Mutating a nanobody against LarB

The site on LarB, a nickel pincer cofactor biosynthesis protein from Bacilli, poses a mixed chemical problem. Helical leucines and an isoleucine offer a greasy surface to cover, while nearby asparagines and loop backbone need hydrogen-bond partners if they lose access to water. All structures and binding outcomes here are computational estimates, and none has been measured.

Target: MNHESAHDFATLDTAREKRLGFPEVVYGEGKTAEQLVSIANRMKEFSDKLIMTRVDAAKAALVIEQVPQIKHHPDAQMLTGFGEALPPAAREGYIAVVCAGTSDLRAAEEASVTLEMMGSRVERVTDVGVAGIHRLFKRLDVISGADVVIAIAGMEGALPSVLGGLIAKPLIAVPTSIGYGTGLHGLIALGAMLNSCAPGITVVNIDNGFGAAYAAANIHKSIRMER

Starting nanobody: QVQLVESGGGLVQAGGSLRLSCAASGFTSRLISMHWYRQAPGKEREWVAAIAARGDLTHYADSVKGRFTISRDNAKNTVYLQMNSLKPEDTAVYYCNVLLLDSSGIVHQYWGQGTQVTVSS

Folding the sequences together gives this model.
């Protein structure tokens, strides 16, 4: 049985459209601090916004030393440019980023910072996984009021399924690698999670808070007028 | 459009062998893993084996380890399940399943229609 997302829309036009009006994005894993500095300095010349993802603390410190217009988001493992302030929201409404446990914070912050850079207001809802279900219900009004919901949980967690049964908003799940990793064992667990989710839940790759944010921002932009 | 077509099922005596095939087509997204599942009458669908799209890494459910082998032919976009030393409890509809990653970072899951395997005692 196919996922309710019945169509694969991976086209060049779709990819370009998703990046139009959004910050330039640099994948920081596998790059040296010197390479990131070089890229940041080039990007300053013709872009007012920059995201660098998957940048550890040591690398981030070196980049910031050389390019002071870059801000470090340690919990997200991200760098943003250019300036200390994140841009103001470009559209009304908000996206809720719902994080099951504290071990999921990196992916949750990656999603939140990315969304803010893309012009969406974010409401962060943390520590509401299965063990904290009472905390979820306390925050349900914030979650149901969102235009889009991102749920971040370990692959055995019930959070995406529970939210899928409770809200009538677009829902994107970010499975985290806690307990299973990102190799084949993680992909088996991801498959099991997909089998247990309610129809209509979109799932991104393991630990991919950035991808979830990008998808959610596109939805938010499509349903809200820019200011 | 992604399509998965299983074949190779049938009736076999206990101790025998079958080789299932799953021909996959219509991929516009990046394949990340291929799986076999099975569902016996009145039971939940259960995972059987997986193979990663990159490299030859494989993993098996305990109930089939040592008897079943998953493999793939990248040139034909085909995954195989060689089933040896079959037991009556292996009787089920066997499903092919793939995980794909699109350019937006979304994971999509696709299923075949299934092929019946019946192991007689």

Numbering is sequential along each chain rather than by an antibody scheme, and all mutations are in the binder.

Initially, binder S33 lies against target L187, while binder H35, W47, A50 and H59 gather around target I188. In CDR3, G105 and V107 form backbone hydrogen bonds to target N205 and V203, respectively. Binder Y37 and Q109 hydrogen-bond to target N195. This design is the first incumbent, the running best on which each candidate is built and against which it is judged.

The first candidate combines L57I, D102G and G105R, and scores far below the incumbent. Binder L57 in CDR2 grazes target L184, D102 in CDR3 has no steady partner, and G105 bonds to target N205 through its backbone. The mutant has no reliable pose. Arginine may crowd the loop, or the new glycine may loosen it, but the effects cannot be separated.

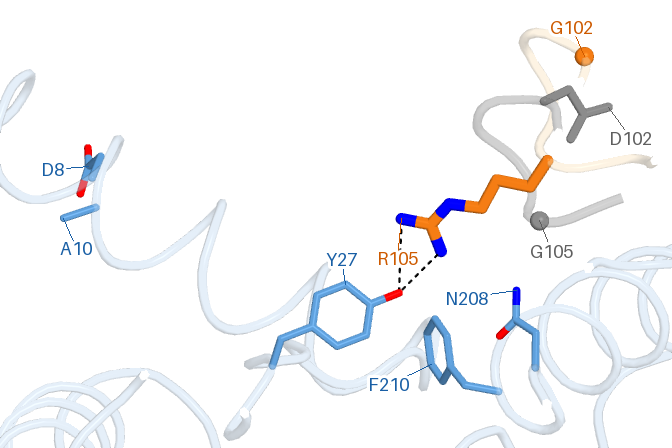
G105R and D102G with target Y27, N208 and F210, showing old side chains in gray, new ones in orange and target residues in blue. Each close-up shows one of several predicted models, with close polar atoms joined by dashes; the text goes by what most predictions agree on, which may be fewer bonds.

A52V, in CDR2, is computed to be strongly unfavorable. The alanine only brushes target L184, and with valine the complex cannot be placed confidently. A light contact need not mean spare room, and the branched side chain may not fit.

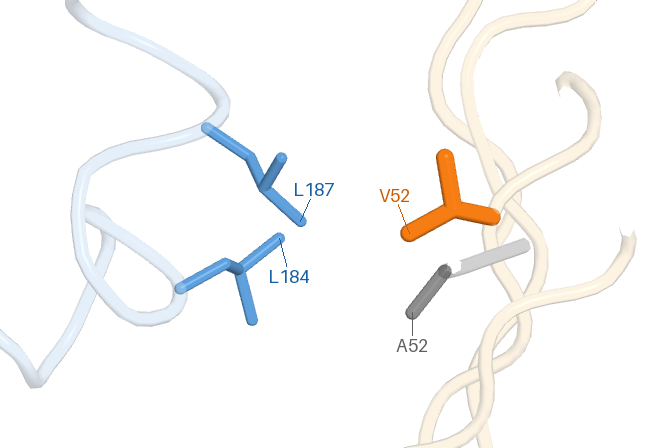
A52V with target L184 and L187.

Together, L101E, S103E and I106V in CDR3 score above the incumbent and are carried forward. Where leucine simply rests on target N205, E101 keeps that contact and hydrogen-bonds to both N205 and N208. Position 103 goes from no steady partner to a faint contact with target R16, and V106 sits on target T202 as isoleucine did. Framework W111 loses its contact with target N195. A carboxylate accepting hydrogen bonds from asparagine amides is a plausible source of the gain, though this candidate isolates no mutation.

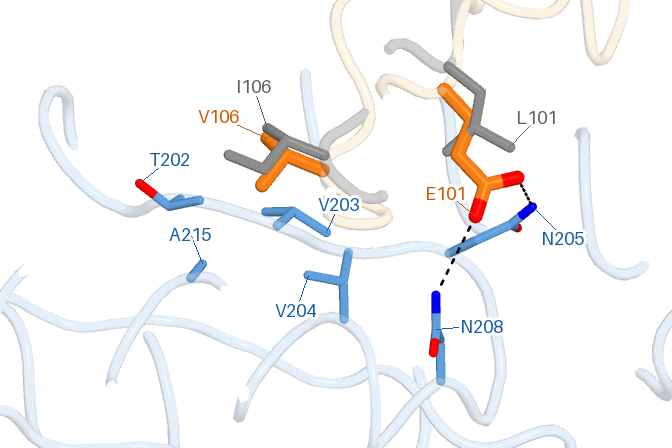
I106V and L101E with target T202, V204, N205 and N208.

S104T scores about level with the incumbent and is not kept. This CDR3 serine skims target G211, A212 and Y214, whereas threonine settles against Y214. The firmer contact brings no evident predicted benefit.

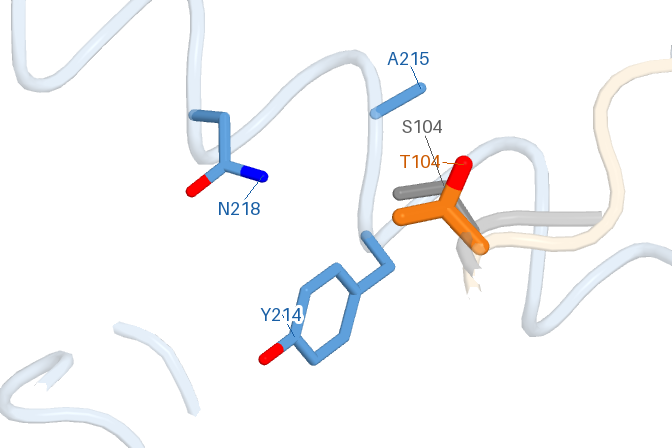
S104T with target Y214, A215 and N218.

The combination of G55R, E101A and V106I is computed to be highly unfavorable, and no dependable pose emerges. In the incumbent, G55 in CDR2 has no steady partner and V106 meets target T202. Alanine cannot supply the hydrogen bonds from E101 to target N205 and N208, which may matter, but replacing the glycine could also disturb CDR2.

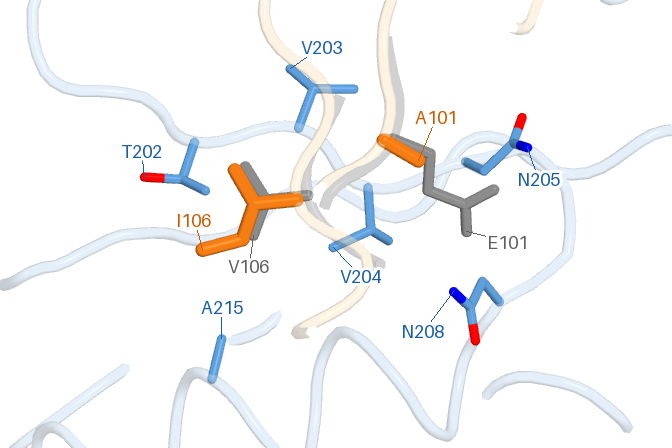
V106I and E101A with target T202, N205 and N208.

With E101L, V106I and Q109E, the candidate scores well below the incumbent and again lacks a trustworthy pose. The first two mutations restore starting residues, giving up the glutamate's hydrogen bonds. The third affects the glutamine bonded to target N195. Glutamine can both donate and accept, whereas charged glutamate only accepts, so both polar contacts may suffer.

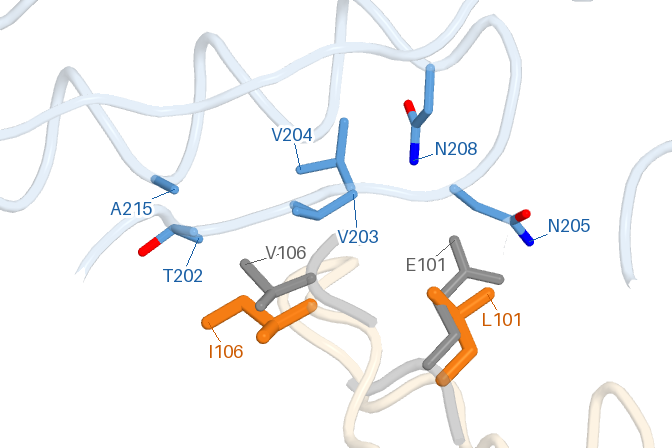
V106I and E101L, laid onto the earlier design's pose, with target T202, N205 and N208.

V106I alone makes essentially no computed difference, and valine stays. Either side chain rests on target T202. This suggests that the two preceding losses stem from their other mutations, and that the earlier gain owes more to one or both glutamates than to V106.

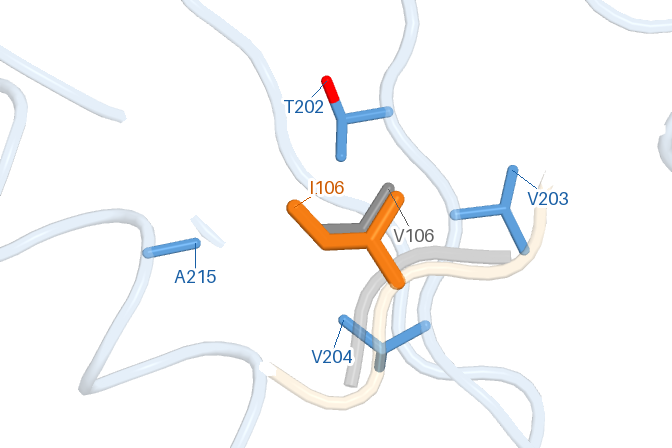
V106I with target T202, V203, V204 and A215.

V106Y scores below the incumbent. Tyrosine retains the contact with target T202 and reaches V204 and A215, while binder L99 picks up target G191. The added contacts do not explain the decline, though a ring may be harder to accommodate here than a compact branched side chain.

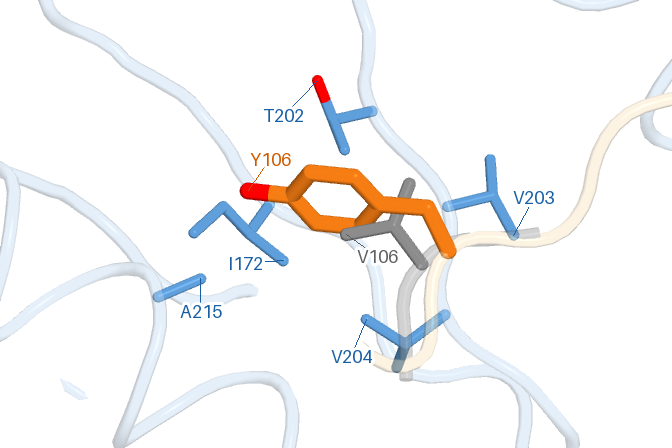
V106Y with target I172, T202, V204 and A215.

I32L, in CDR1, scores far above the incumbent and replaces it. Both isomers lie against target L187, so the contacts do not account for the size of the gain. Moving the branch one carbon away from the backbone may improve the fit or ease the conformation of CDR1.

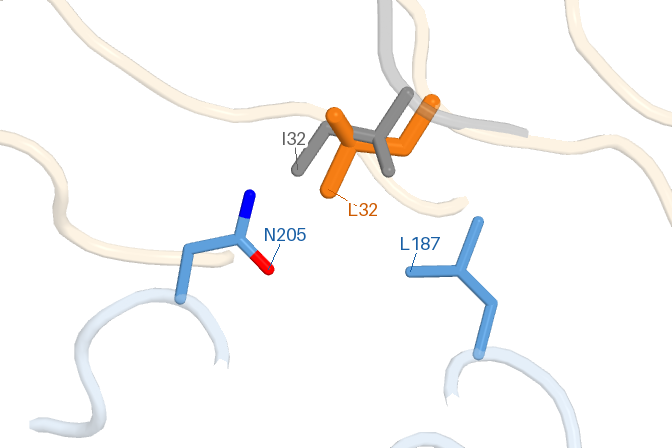
I32L with target L187 and N205.

Next door, S33N is computed to be very unfavorable. Serine fits against target L187, but the asparagine variant has no credible pose. A larger polar group may be difficult to bury beside that leucine.

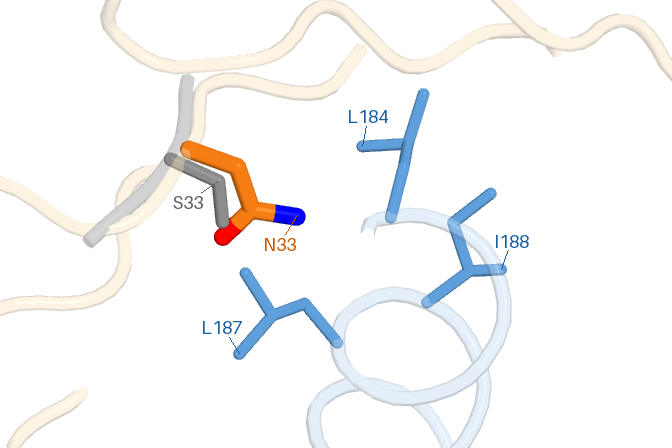
S33N with target L184, L187 and I188.

A candidate carrying H35L, I51Y and L57Y scores far below the incumbent, with its placement left uncertain. H35 in CDR1 normally meets target I188, and I51 and L57 in CDR2 lightly touch target L184. Losing the histidine's shape or adding bulky rings could be responsible, and no mutation can be singled out.

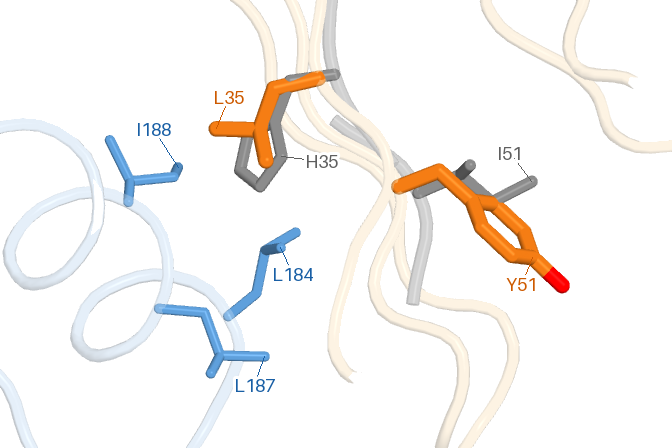
H35L and I51Y with target L184, L187 and I188.

For L32Y, the computed effect is strongly unfavorable. Tyrosine keeps the leucine's contact with target L187 and also lies against N205, forming a hydrogen bond to it. The contacts alone would not suggest a loss. With isoleucine also inferior, this position seems sensitive to precise shape.

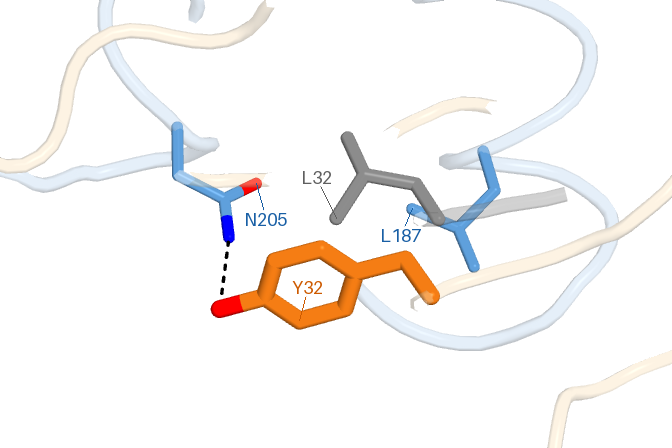
L32Y with target L187 and N205.

A50E scores far beneath the incumbent and yields no convincing pose. This CDR2 alanine nestles against target L184 and I188. Glutamate probably brings too much volume, along with a charge that those hydrocarbon side chains cannot compensate.

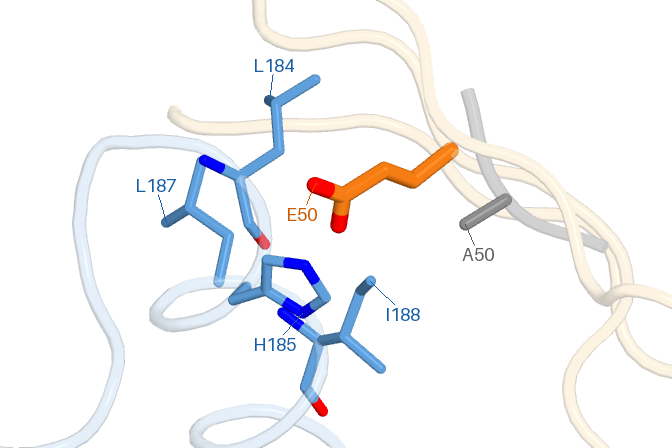
A50E with target L184, H185, L187 and I188.

L57H, E101A and G105L together are computed to be heavily unfavorable, although a pose survives. H57 grazes target L184 as leucine does, and L105 preserves the backbone hydrogen bond to target N205. The visible loss is at 101, where the incumbent's glutamate touches and bonds to N205 but alanine has no steady partner. That fits a useful role for E101 without proving it.

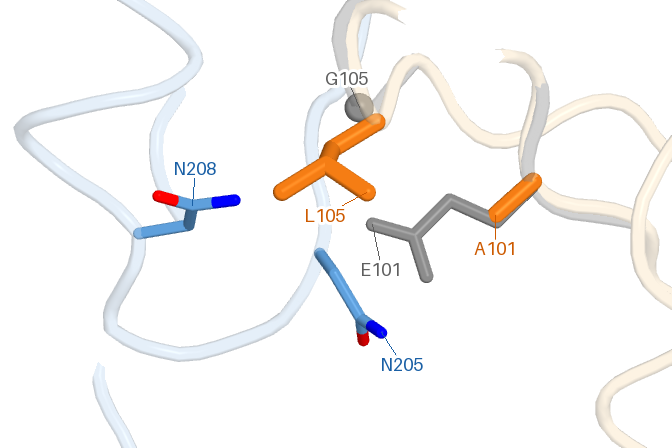
G105L and E101A with target N205 and N208.

The set L32F, S33A and L57M scores far below the incumbent. F32 and A33 both maintain contact with target L187, and methionine turns a light touch on target L184 into closer packing. No lost contact explains the result. A ring at 32 may again fit poorly, but the other mutations could contribute.

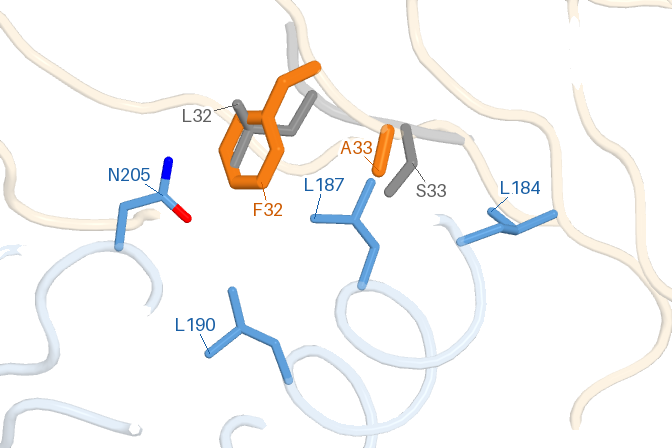
L32F and S33A with target L184, L187, L190 and N205.

Combining L32I, G55D and E101L is computed to be markedly unfavorable. I32 only skims target L187 and N205, where leucine sits firmly on L187. L101 still touches N205 but cannot hydrogen-bond through its side chain, and position 55 remains without a steady partner. Binder L99 gains a contact with target L190. Undoing the favorable I32L probably explains part of the drop, and losing the glutamate may add to it.

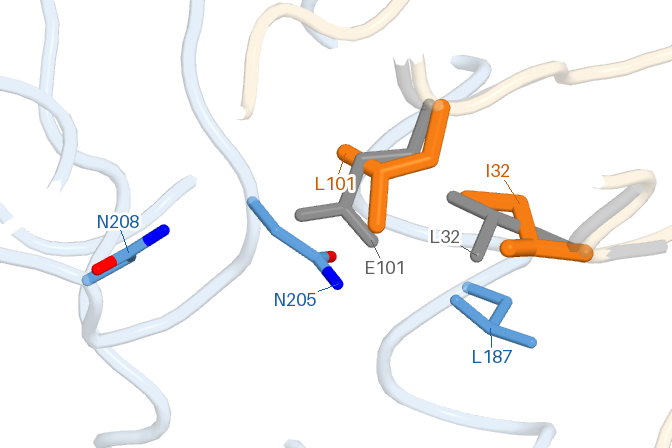
E101L and L32I with target L187, N205 and N208.

I51V scores on a par with the incumbent and is not adopted. Both residues just reach target L184, and binder W111 regains its contact with target N195. The missing methyl group appears to matter little.

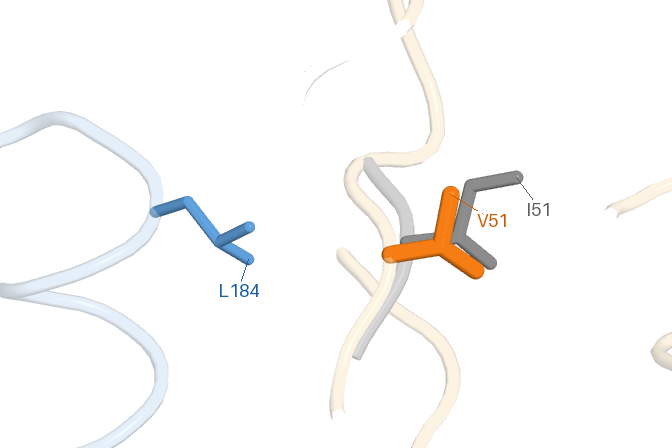
I51V with target L184.

The best design overall carries I32L, L101E, S103E and I106V. It scores far above the starting nanobody, and its interface is predicted with confidence.

Final nanobody: QVQLVESGGGLVQAGGSLRLSCAASGFTSRLLSMHWYRQAPGKEREWVAAIAARGDLTHYADSVKGRFTISRDNAKNTVYLQMNSLKPEDTAVYYCNVLLEDESGVVHQYWGQGTQVTVSS

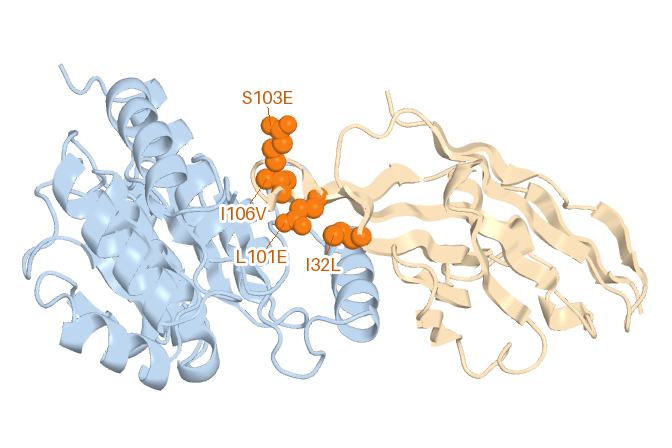
The final complex, with the target in pale blue, the binder in pale orange and side chains that differ from the start as orange spheres.

The predictions favor a closely fitted cover for the target's hydrophobic helical patch. Target L187 is best met by leucine at binder position 32, with a small residue such as serine at 33. Binder H35, W47, A50 and H59 surround target I188, with A50 and H59 also reaching L184. Alanine is preferred at 50 and 52 over the larger residues tried.

Along the target loop, the predictions favor CDR3 keeping its backbone hydrogen bonds, from G105 to target N205 and from V107 to target V203, with the V107 side chain against target L190, V204 and N205. Valine or isoleucine at 106 suits target T202. Glutamate at 101 for target N205 and glutamine at 109 for target L194 and N195 are worth retaining, although neither is tested alone.

The modelled results argue against aromatic rings at 32 and 106, asparagine at 33, glutamate at 50 and valine at 52. On this surface, extra contacts alone do not promise stronger predicted binding, and the shape of a side chain can matter more than how many neighbors it reaches.